# Tuning an antibody Fv against a DUF2283 protein

The target is a DUF2283 domain-containing protein from Amycolatopsis: MNYPRVRWDRSANAASIDLGESSGPRRGLPVEDGDGNVVAVLRFSPEGELVEVELLEADVQLPKIFRD

The starting binder is an antibody Fv of 226 residues: VH: EVQLVQSGAEVKKPGESLKISCKGSGYTFTDHWLGWVRQMPGKGLEWMGIIYPYVSVTRYSPSFQGQVTISADKSISTAYLQWSSLKASDTAMYYCARDDPDLDTLAFWGQGTLVTVSS VL: DIQMTQSPSSLSASVGDRVTITCRASQSIDEYLNWYQQKPGKAPKLLIYAASSLQSGVPSRFSGSGSGTDFTLTISSLQPEDFATYYCQQYYSNPLTFGQGTKVEVK

Co-folded model of the target and the binder:
């Protein structure tokens, strides 16, 4: 598996930046903007490694070079 | 297997409130976006909006913003579509559909809920 | 919003006919187009995703082609179970939008 890997779920307008495999259930940490809106979720392995960054508004958040 | 089971048909009068449901099973409910689609009698399909139940983030089509409320109760794996005051023009079939991130599409659909609003 | 226009709105065909349905987007959507089939009283069923990829369990008589703004769904030899309404749907950007539908009726 080649990491990092960008996946774009266009129908949901969401993206994932995969950083590694998880050995078990992942723990999610929501990230809020300054207005309290959840804009991302960080996902950690049981060992505490960051394995995924989810972007919940990909058309704004995903850099242009990954959108094609 | 992945199943989306919707609540039963509704017959309502204008001005009444309504909350219809979509229960997901066969997958981790909080890991997937779930959308709602309207089909008015004899008409085509209209995407209403979508929810990510993990964090209750919703996004609406501009045509439906402020007209309905999409919500979820993750403790019972259920999404909702809700009106505070129904209009006759809300008469339609309503489908829930789960996003499939591998196909980038709404691949799993509920059976539909018919809502009839008439005097 | 990206507008999707299907042609024709309806057609009459016989079993064994080759059926072609077109879909045009108001702007380029690359290949981000689905085709759905819907029978009366039933939920839509995904046939084609990514303009040309056949969904699992869908018969090979269905095919999709196109990119950019112009797309085609083809049924090579119409079967009795293919009388239905067909919708294209773009997923290039939100809001997701559907074509108005094409009803395929028995001749």
């Amino acid at each position: 598996m080649n990491y990092p890997r960008v996946r774009w779920d266009r129908s949901a307008n969401a993206a994932s930046i995969d950083l590694g495999e998880s050995s078990g259930p992942r723990r999610g940490l929501p990230v809020e903007d300054g207005d309290g809106n959840v804009v991302a979720v960080l996902r950690f392995s049981p060992e505490g490694e960051l394995v995924e960054v989810e972007l919940l508004e990909a058309d704004v958040q995903l850099p242009k070079i990954f959108r094609d | 297997e992945v199943q989306l089971v919707q609540s039963g048909a509704e017959v309502k009068k204008p001005g009444e409130s309504l909350k219809i449901s979509c229960k997901g099973s066969g997958y981790t409910f909080t890991d997937h976006w779930l959308g709602w689609v309207r089909q008015m009698p004899g008409k085509g399909l209209e995407w209403m909006g979508i929810i990510y139940p993990y964090v209750s983030v919703t996004r609406y089509s501009p045509s439906f913003q402020g007209q309905v409320t999409i919500s979820a109760d993750k403790s019972i794996s259920t999404a909702y579509l809700q009106w505070s005051s129904l209009k006759a023009s809300d008469t339609a079939m309503y489908y829930c559909a789960r996003d499939d991130p591998d196909l980038d599409t709404l691949a799993f659909w509920g059976q539909g809920t018919l809502v009839t609003v008439s005097s | 919003d990206i507008q999707m226009t299907q042609s024709p709105s309806s057609l009459s065909a016989s079993v064994g006919d080759r059926v072609t349905i077109t879909c045009r987007a108001s702007q380029s959507i690359d290949e981000y187009l689905n085709w759905y089939q819907q029978k009366p009283g039933k939920a839509p069923k995904l046939l084609i995703y990514a303009a040309s990829s056949l969904q699992s369990g869908v018969p090979s008589r269905f095919s999709g082609s196109g990119s950019g703004t112009d797309f085609t769904l083809t049924i090579s030899s119409l079967q009795p179970e293919d009388f239905a309404t067909y919708y294209c749907q773009q997923y290039y950007s939100n809001p997701l939008t559907f074509g108005q539908g094409t009803k395929v009726e028995v001749k």

At one end of the site, the target's D9 to A14 form a loop and its flanking strand ends, met by both antibody chains. At the other, VH CDR-H2 lies across a largely nonpolar patch of target G28, P30, V38, V41 and L56, bordered by the charged R43, E54 and E57.

Binder residues carry a VH or VL prefix and target residues have none; numbering runs sequentially along each chain, without an antibody scheme. Each step modifies the baseline, the best design so far. All structures and outcomes here are model predictions, and none has been checked by experiment.

## CDR-H2 and the light-chain loops

Is there room for an aromatic ring at VH V55→F, where the valine rests against P30 and V38? The substitution is predicted to diminish binding sharply, and the complex no longer settles into a reliable pose. The space beside these residues is probably too tight for phenylalanine.

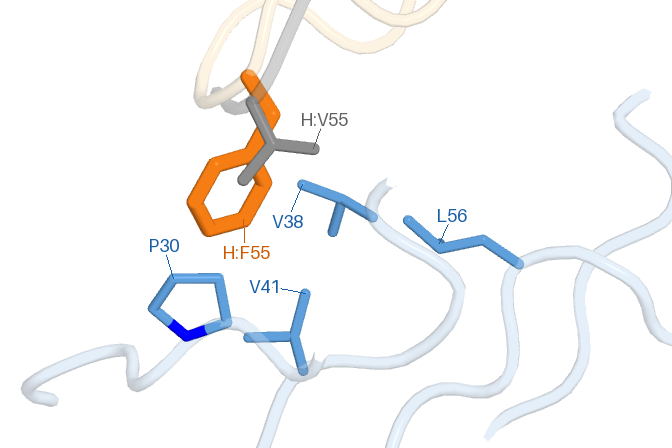
VH V55→F beside P30, V38, V41 and L56, with the old side chain in gray, the new one in orange and target residues in blue. Dashes in these pictures mark polar contacts in a single prediction; the discussion ignores those that don't recur across predictions.

What about VH V55→I / VH V57→A, which enlarges the valine touching P30 and V38 and trims its neighbor on V38? This pair is a far poorer predicted binder. Its placement on the target is uncertain, and this step alone cannot separate crowding at one position from lost packing at the other.

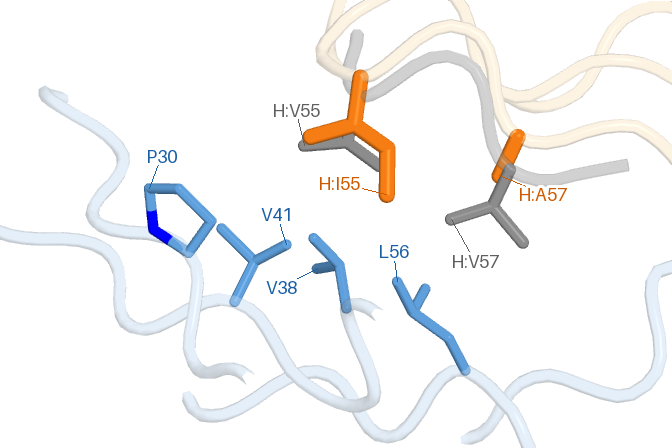
VH V55→I / VH V57→A with target P30, V38, V41 and L56.

How does the light chain take VL D30→F / VL L96→I? The aspartate only grazes D68, while the leucine sits against S11. The variant underperforms in silico. Both new residues make much the same contacts as the old ones, while VH D31 gains a salt bridge to R43 and VH W33 loses touch with L56. These shifts offer no clear explanation.

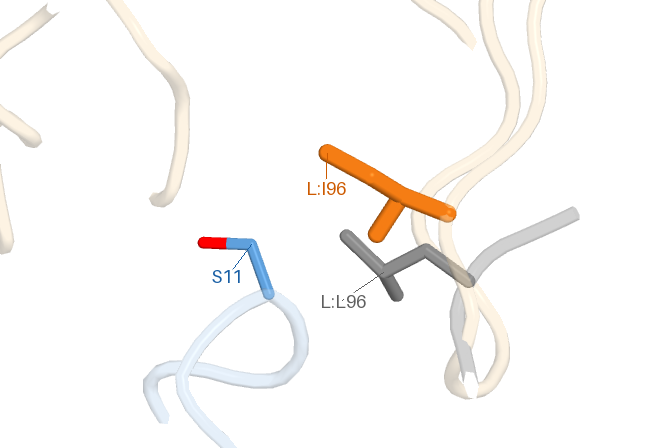
VL L96→I next to target S11.

What does VH V55→I do alone, adding a single carbon to the side chain on P30 and V38? The modelled interface deteriorates severely, again leaving no dependable pose. Isoleucine therefore does this damage even without the alanine at VH 57. Taken with the phenylalanine result, that suggests a snug fit around valine, where extra hydrophobic bulk is a liability.

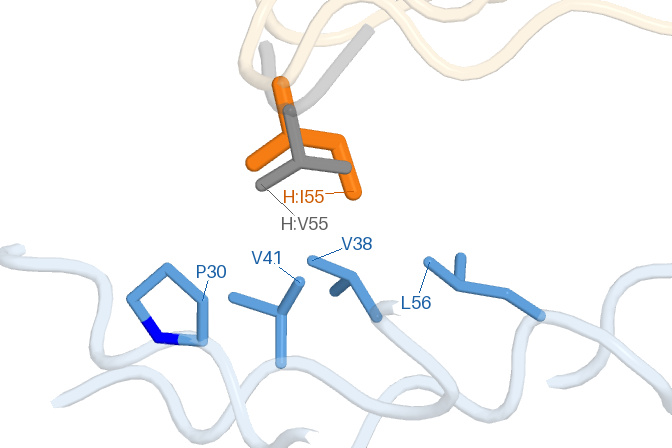
VH V55→I among target P30, V38, V41 and L56.

What happens on either side of that valine with VH Y54→F / VH V57→K? The tyrosine lies on G28 and V41 and hydrogen-bonds to the G28 backbone, while VH V57 touches V38. The pair is predicted to boost binding and becomes the baseline.

VH F54 gives up the hydrogen bond but keeps the ring contacts. VH K57 lies along L56 and E57, hydrogen-bonds to the V38 backbone and forms a salt bridge with E57. Lysine plausibly suits this border because its hydrocarbon stem can cover nonpolar surface while its charged tip reaches an acid, though neither substitution is tested alone.

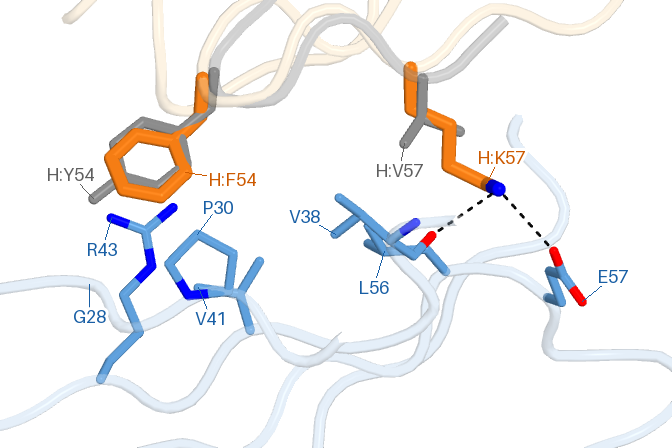
VH Y54→F / VH V57→K with target G28, V38, V41, L56 and E57.

## Around the target's S11 loop

Can leucine stand in for tryptophan while the tyrosine returns, in VH W33→L / VH F54→Y? The tryptophan covers A12, A14 and L56, and the phenylalanine meets G28 and V41. The result is a much poorer predicted binder, with no trustworthy pose. Tyrosine at VH 54 is compatible with docking in the starting design, so suspicion falls on the leucine, which may be too small to cover two alanines as a broad ring does. The pairing leaves that unproven.

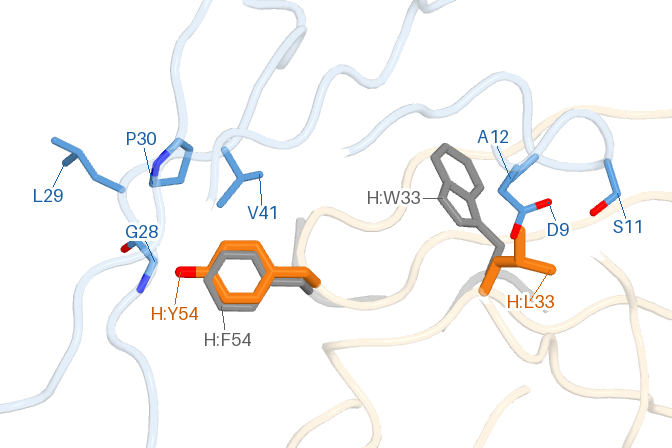
VH W33→L / VH F54→Y near target S11, A12, G28, P30 and V41.

How do different rings fare in CDR-L3, with VL Y92→H / VL L96→F? The tyrosine leans on R10 and hydrogen-bonds to it through its own backbone, and the leucine touches S11. Here the modelled interface deteriorates.

VL H92 hardly reaches R10. VL F96 still meets S11, but VL Y91 and VL N94 lose their contacts with that serine, and VH W33 leaves L56. A looser hold on the loop may outweigh the polar contacts that VH gains with R26, R43 and E57.

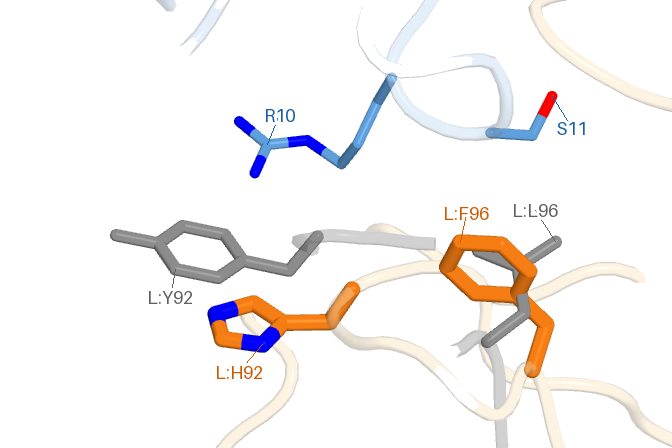
VL Y92→H / VL L96→F beside target R10 and S11.

What if one side chain grows and another shrinks, as in VH V55→I / VL L96→S, replacing the valine on P30 and V38 and the leucine on S11? This combination underperforms badly in silico. The isoleucine has a modelled position this time, touching V38 but not P30, and nearby VH K57 loses its hydrogen bond to the V38 backbone. VL S96 scarcely contacts S11. The result fits the earlier trouble with isoleucine, although the serine may contribute too.

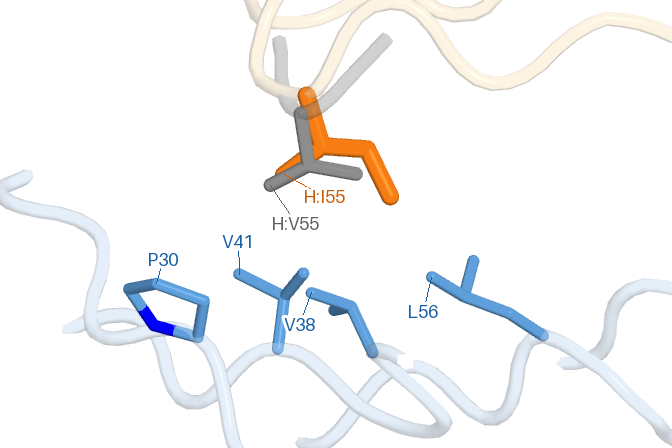
VH V55→I with target P30, V38, V41 and L56.

What comes of changing the charges in CDR-H3 through VH D99→L / VH P101→K? The aspartate sits close to the similarly negative D9, and the proline only brushes R7 and D9. This design is a better predicted binder, and both substitutions are carried forward.

VH L99 nestles against S11 and A12, and VH D104 gains hydrogen bonds to the backbone of R10 and S11. Trading charge repulsion for nonpolar packing is a plausible benefit. However, VH K101 brings its own positive charge near R7 and R26, so the lysine could be helping or simply riding along.

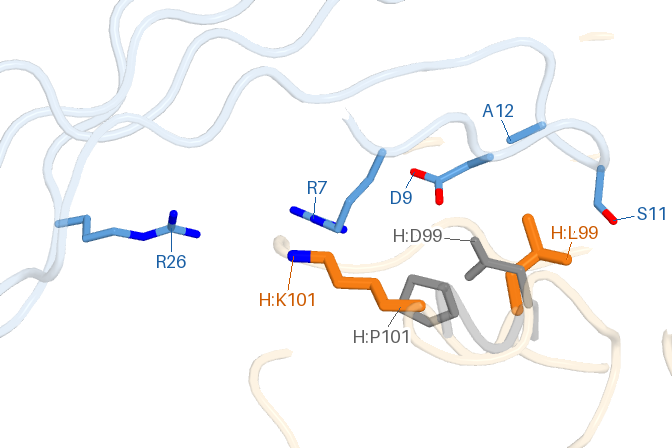
VH D99→L / VH P101→K with target R7, D9, S11, A12 and R26.

## The heavy-chain aromatics and CDR-L3

Would smaller side chains serve in VH Y52→L / VH F54→H? The tyrosine hydrogen-bonds to R43 and E54 and lies against E54 and L56, while the phenylalanine now spans G28, P30, V41 and R43. The change is predicted to diminish binding greatly.

VH L52 keeps only L56, and VH H54 only G28, where it adds a hydrogen bond to the backbone. New polar contacts from VH W33 to E54 and VH K101 to E52 apparently cannot replace the lost coverage and the tyrosine's hydrogen bonds.

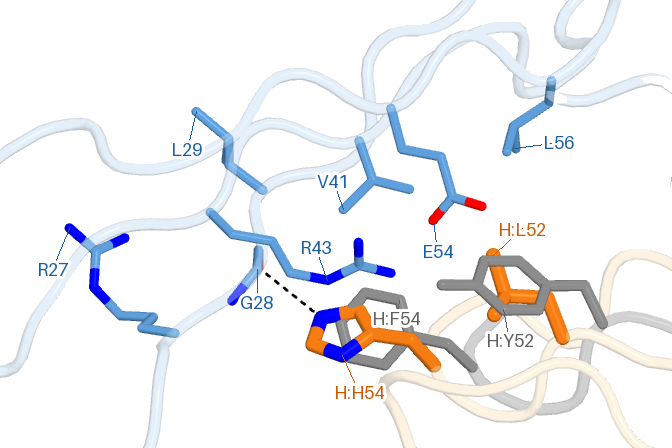
VH Y52→L / VH F54→H against target G28, V41, R43, E54 and L56.

What follows from VL N94→L, which replaces an asparagine that hydrogen-bonds to the S11 backbone? The variant outperforms the baseline in silico and takes its place. Leucine now presses against S11, while VH L99 loses its contact with A12. Since this substitution comes alone, the gain belongs to it. A likely reason is that a polar group must give up water to bond across an interface, so a well-fitted nonpolar side chain can be worth more.

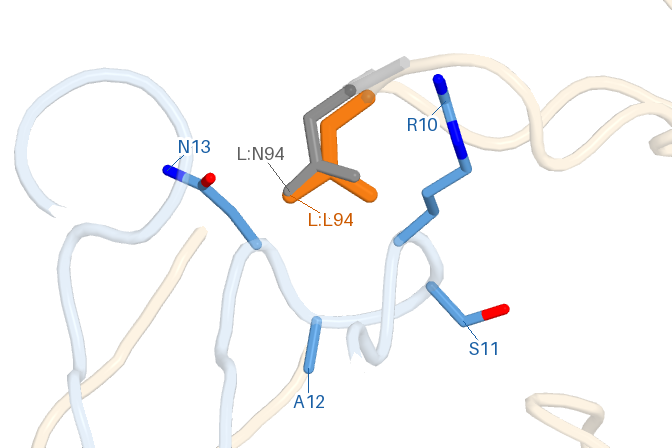
VL N94→L alongside target R10, S11, A12 and N13.

Can the acid in CDR-H1 move two places along, through VH D31→T / VH W33→D? In the baseline, the aspartate forms salt bridges with R26 and R43, and the tryptophan covers A12 and A14. The modelled interface deteriorates drastically, and no convincing pose emerges. Threonine cannot make those salt bridges, and the new aspartate would offer a small charged group to a nonpolar surface. Either could be responsible.

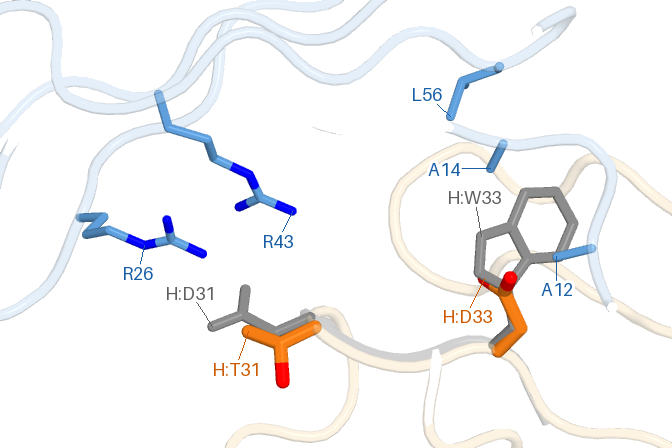
VH D31→T / VH W33→D laid onto the earlier design's pose, with target A12, A14, R26, R43 and L56.

Would S11 take a polar partner, with VL L96→R replacing the leucine that rests on it? The arginine variant is a far poorer predicted binder. It does hydrogen-bond to S11, and VH D102 gains a salt bridge to R7, but the backbone of VH D104 loses its own bond to S11. Fitting a long, charged side chain where VH, VL and the target meet probably costs more than the new bonds return.

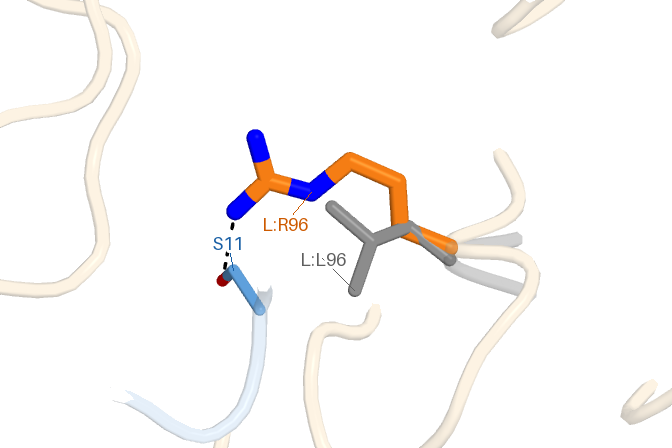
VL L96→R next to target S11.

What if both CDR-H2 rings go, in VH Y52→G / VH F54→V? The tyrosine engages R43, E54 and L56, and the phenylalanine covers G28, P30, V41 and R43. In silico, the design underperforms by a wide margin. Glycine makes no lasting contact, and valine reaches only V41. VH I50 also leaves A12, and VH K57 loses its bond to the V38 backbone, suggesting that the rings help seat their neighbors.

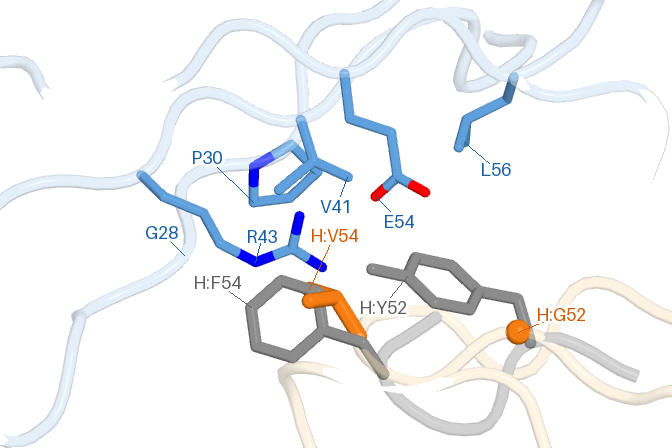
VH Y52→G / VH F54→V with target G28, P30, V41, R43, E54 and L56.

## Along CDR-H1 and CDR-H2

How do the charged contacts respond to VH D31→E / VH R59→T? The aspartate pairs with R26 and R43. The arginine pairs with E57, touches N13 and hydrogen-bonds to the backbone of A12 and L56. Predicted binding is essentially unchanged, and the baseline stays.

VH E31 retains only the R26 bridge, VH T59 makes no consistent contact, and VH L99 slips off S11. The contacts do not explain why so much can be lost at so little cost.

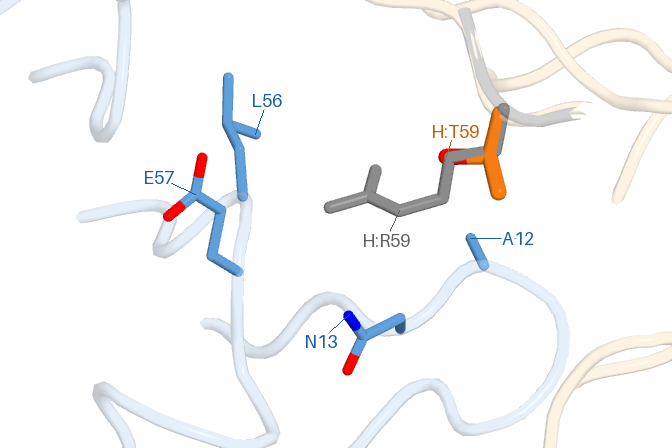
VH R59→T near target A12, N13, L56 and E57.

Does VH L34→I matter, at a position with no regular contact with the target? The variant performs about the same in silico and is not adopted. Isoleucine also stays clear of the target, although VH I50 loses its contact with A12. This side chain probably points into the antibody's core, where a similar hydrophobic residue can serve.

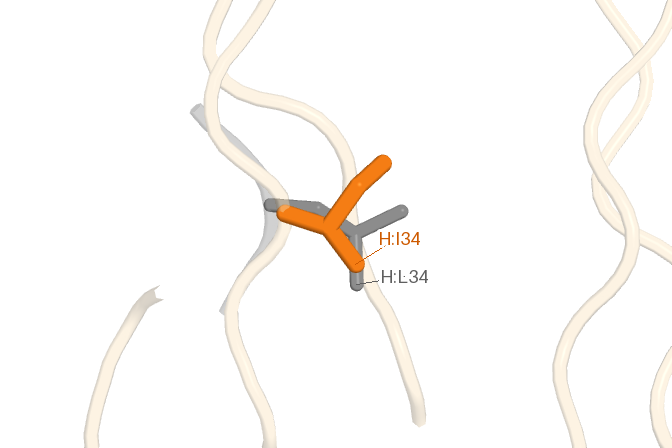
VH L34→I, with no target residue close enough to be drawn.

## What this target wants from a binder

The best design carries VH Y54→F / VH V57→K / VH D99→L / VH P101→K / VL N94→L. It is a far better predicted binder than the starting Fv, and its interface is modelled with confidence.

Its sequence is: VH: EVQLVQSGAEVKKPGESLKISCKGSGYTFTDHWLGWVRQMPGKGLEWMGIIYPFVSKTRYSPSFQGQVTISADKSISTAYLQWSSLKASDTAMYYCARLDKDLDTLAFWGQGTLVTVSS VL: DIQMTQSPSSLSASVGDRVTITCRASQSIDEYLNWYQQKPGKAPKLLIYAASSLQSGVPSRFSGSGSGTDFTLTISSLQPEDFATYYCQQYYSLPLTFGQGTKVEVK

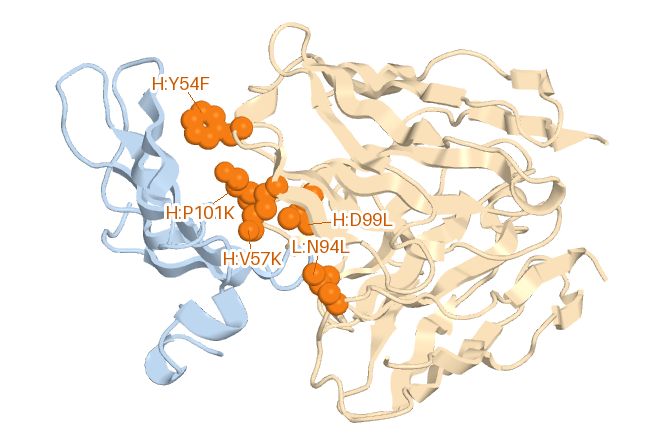
The whole final complex, with the target in pale blue, the binder in pale orange and side chains that differ from the start as orange spheres.

Over the nonpolar patch, the predictions favor a closely fitted CDR-H2: tyrosine at VH 52 to bond with R43 and E54, phenylalanine at VH 54 to cover G28, P30 and V41, and valine at VH 55 against P30 and V38. Lysine at VH 57, adopted together with the phenylalanine, complements E57 at the border.

Around S11, they favor leucines at VL 94, VL 96 and VH 99, the last tested only alongside VH K101. Tryptophan at VH 33 covers A12 and A14, while VL Y92 and VH D104 supply hydrogen bonds to the loop. An acid at VH 31 suits the nearby target arginines, and VH R59 appears replaceable despite its contacts.

The predictions argue most directly against enlarging VH V55 or placing arginine at VL 96. Paired substitutions also warn against losing the rings at VH 33 and VH 52, or shrinking those at VH 54 and VL 92. On this surface, they tend to favor a close nonpolar fit over an extra hydrogen bond gained at the expense of packing.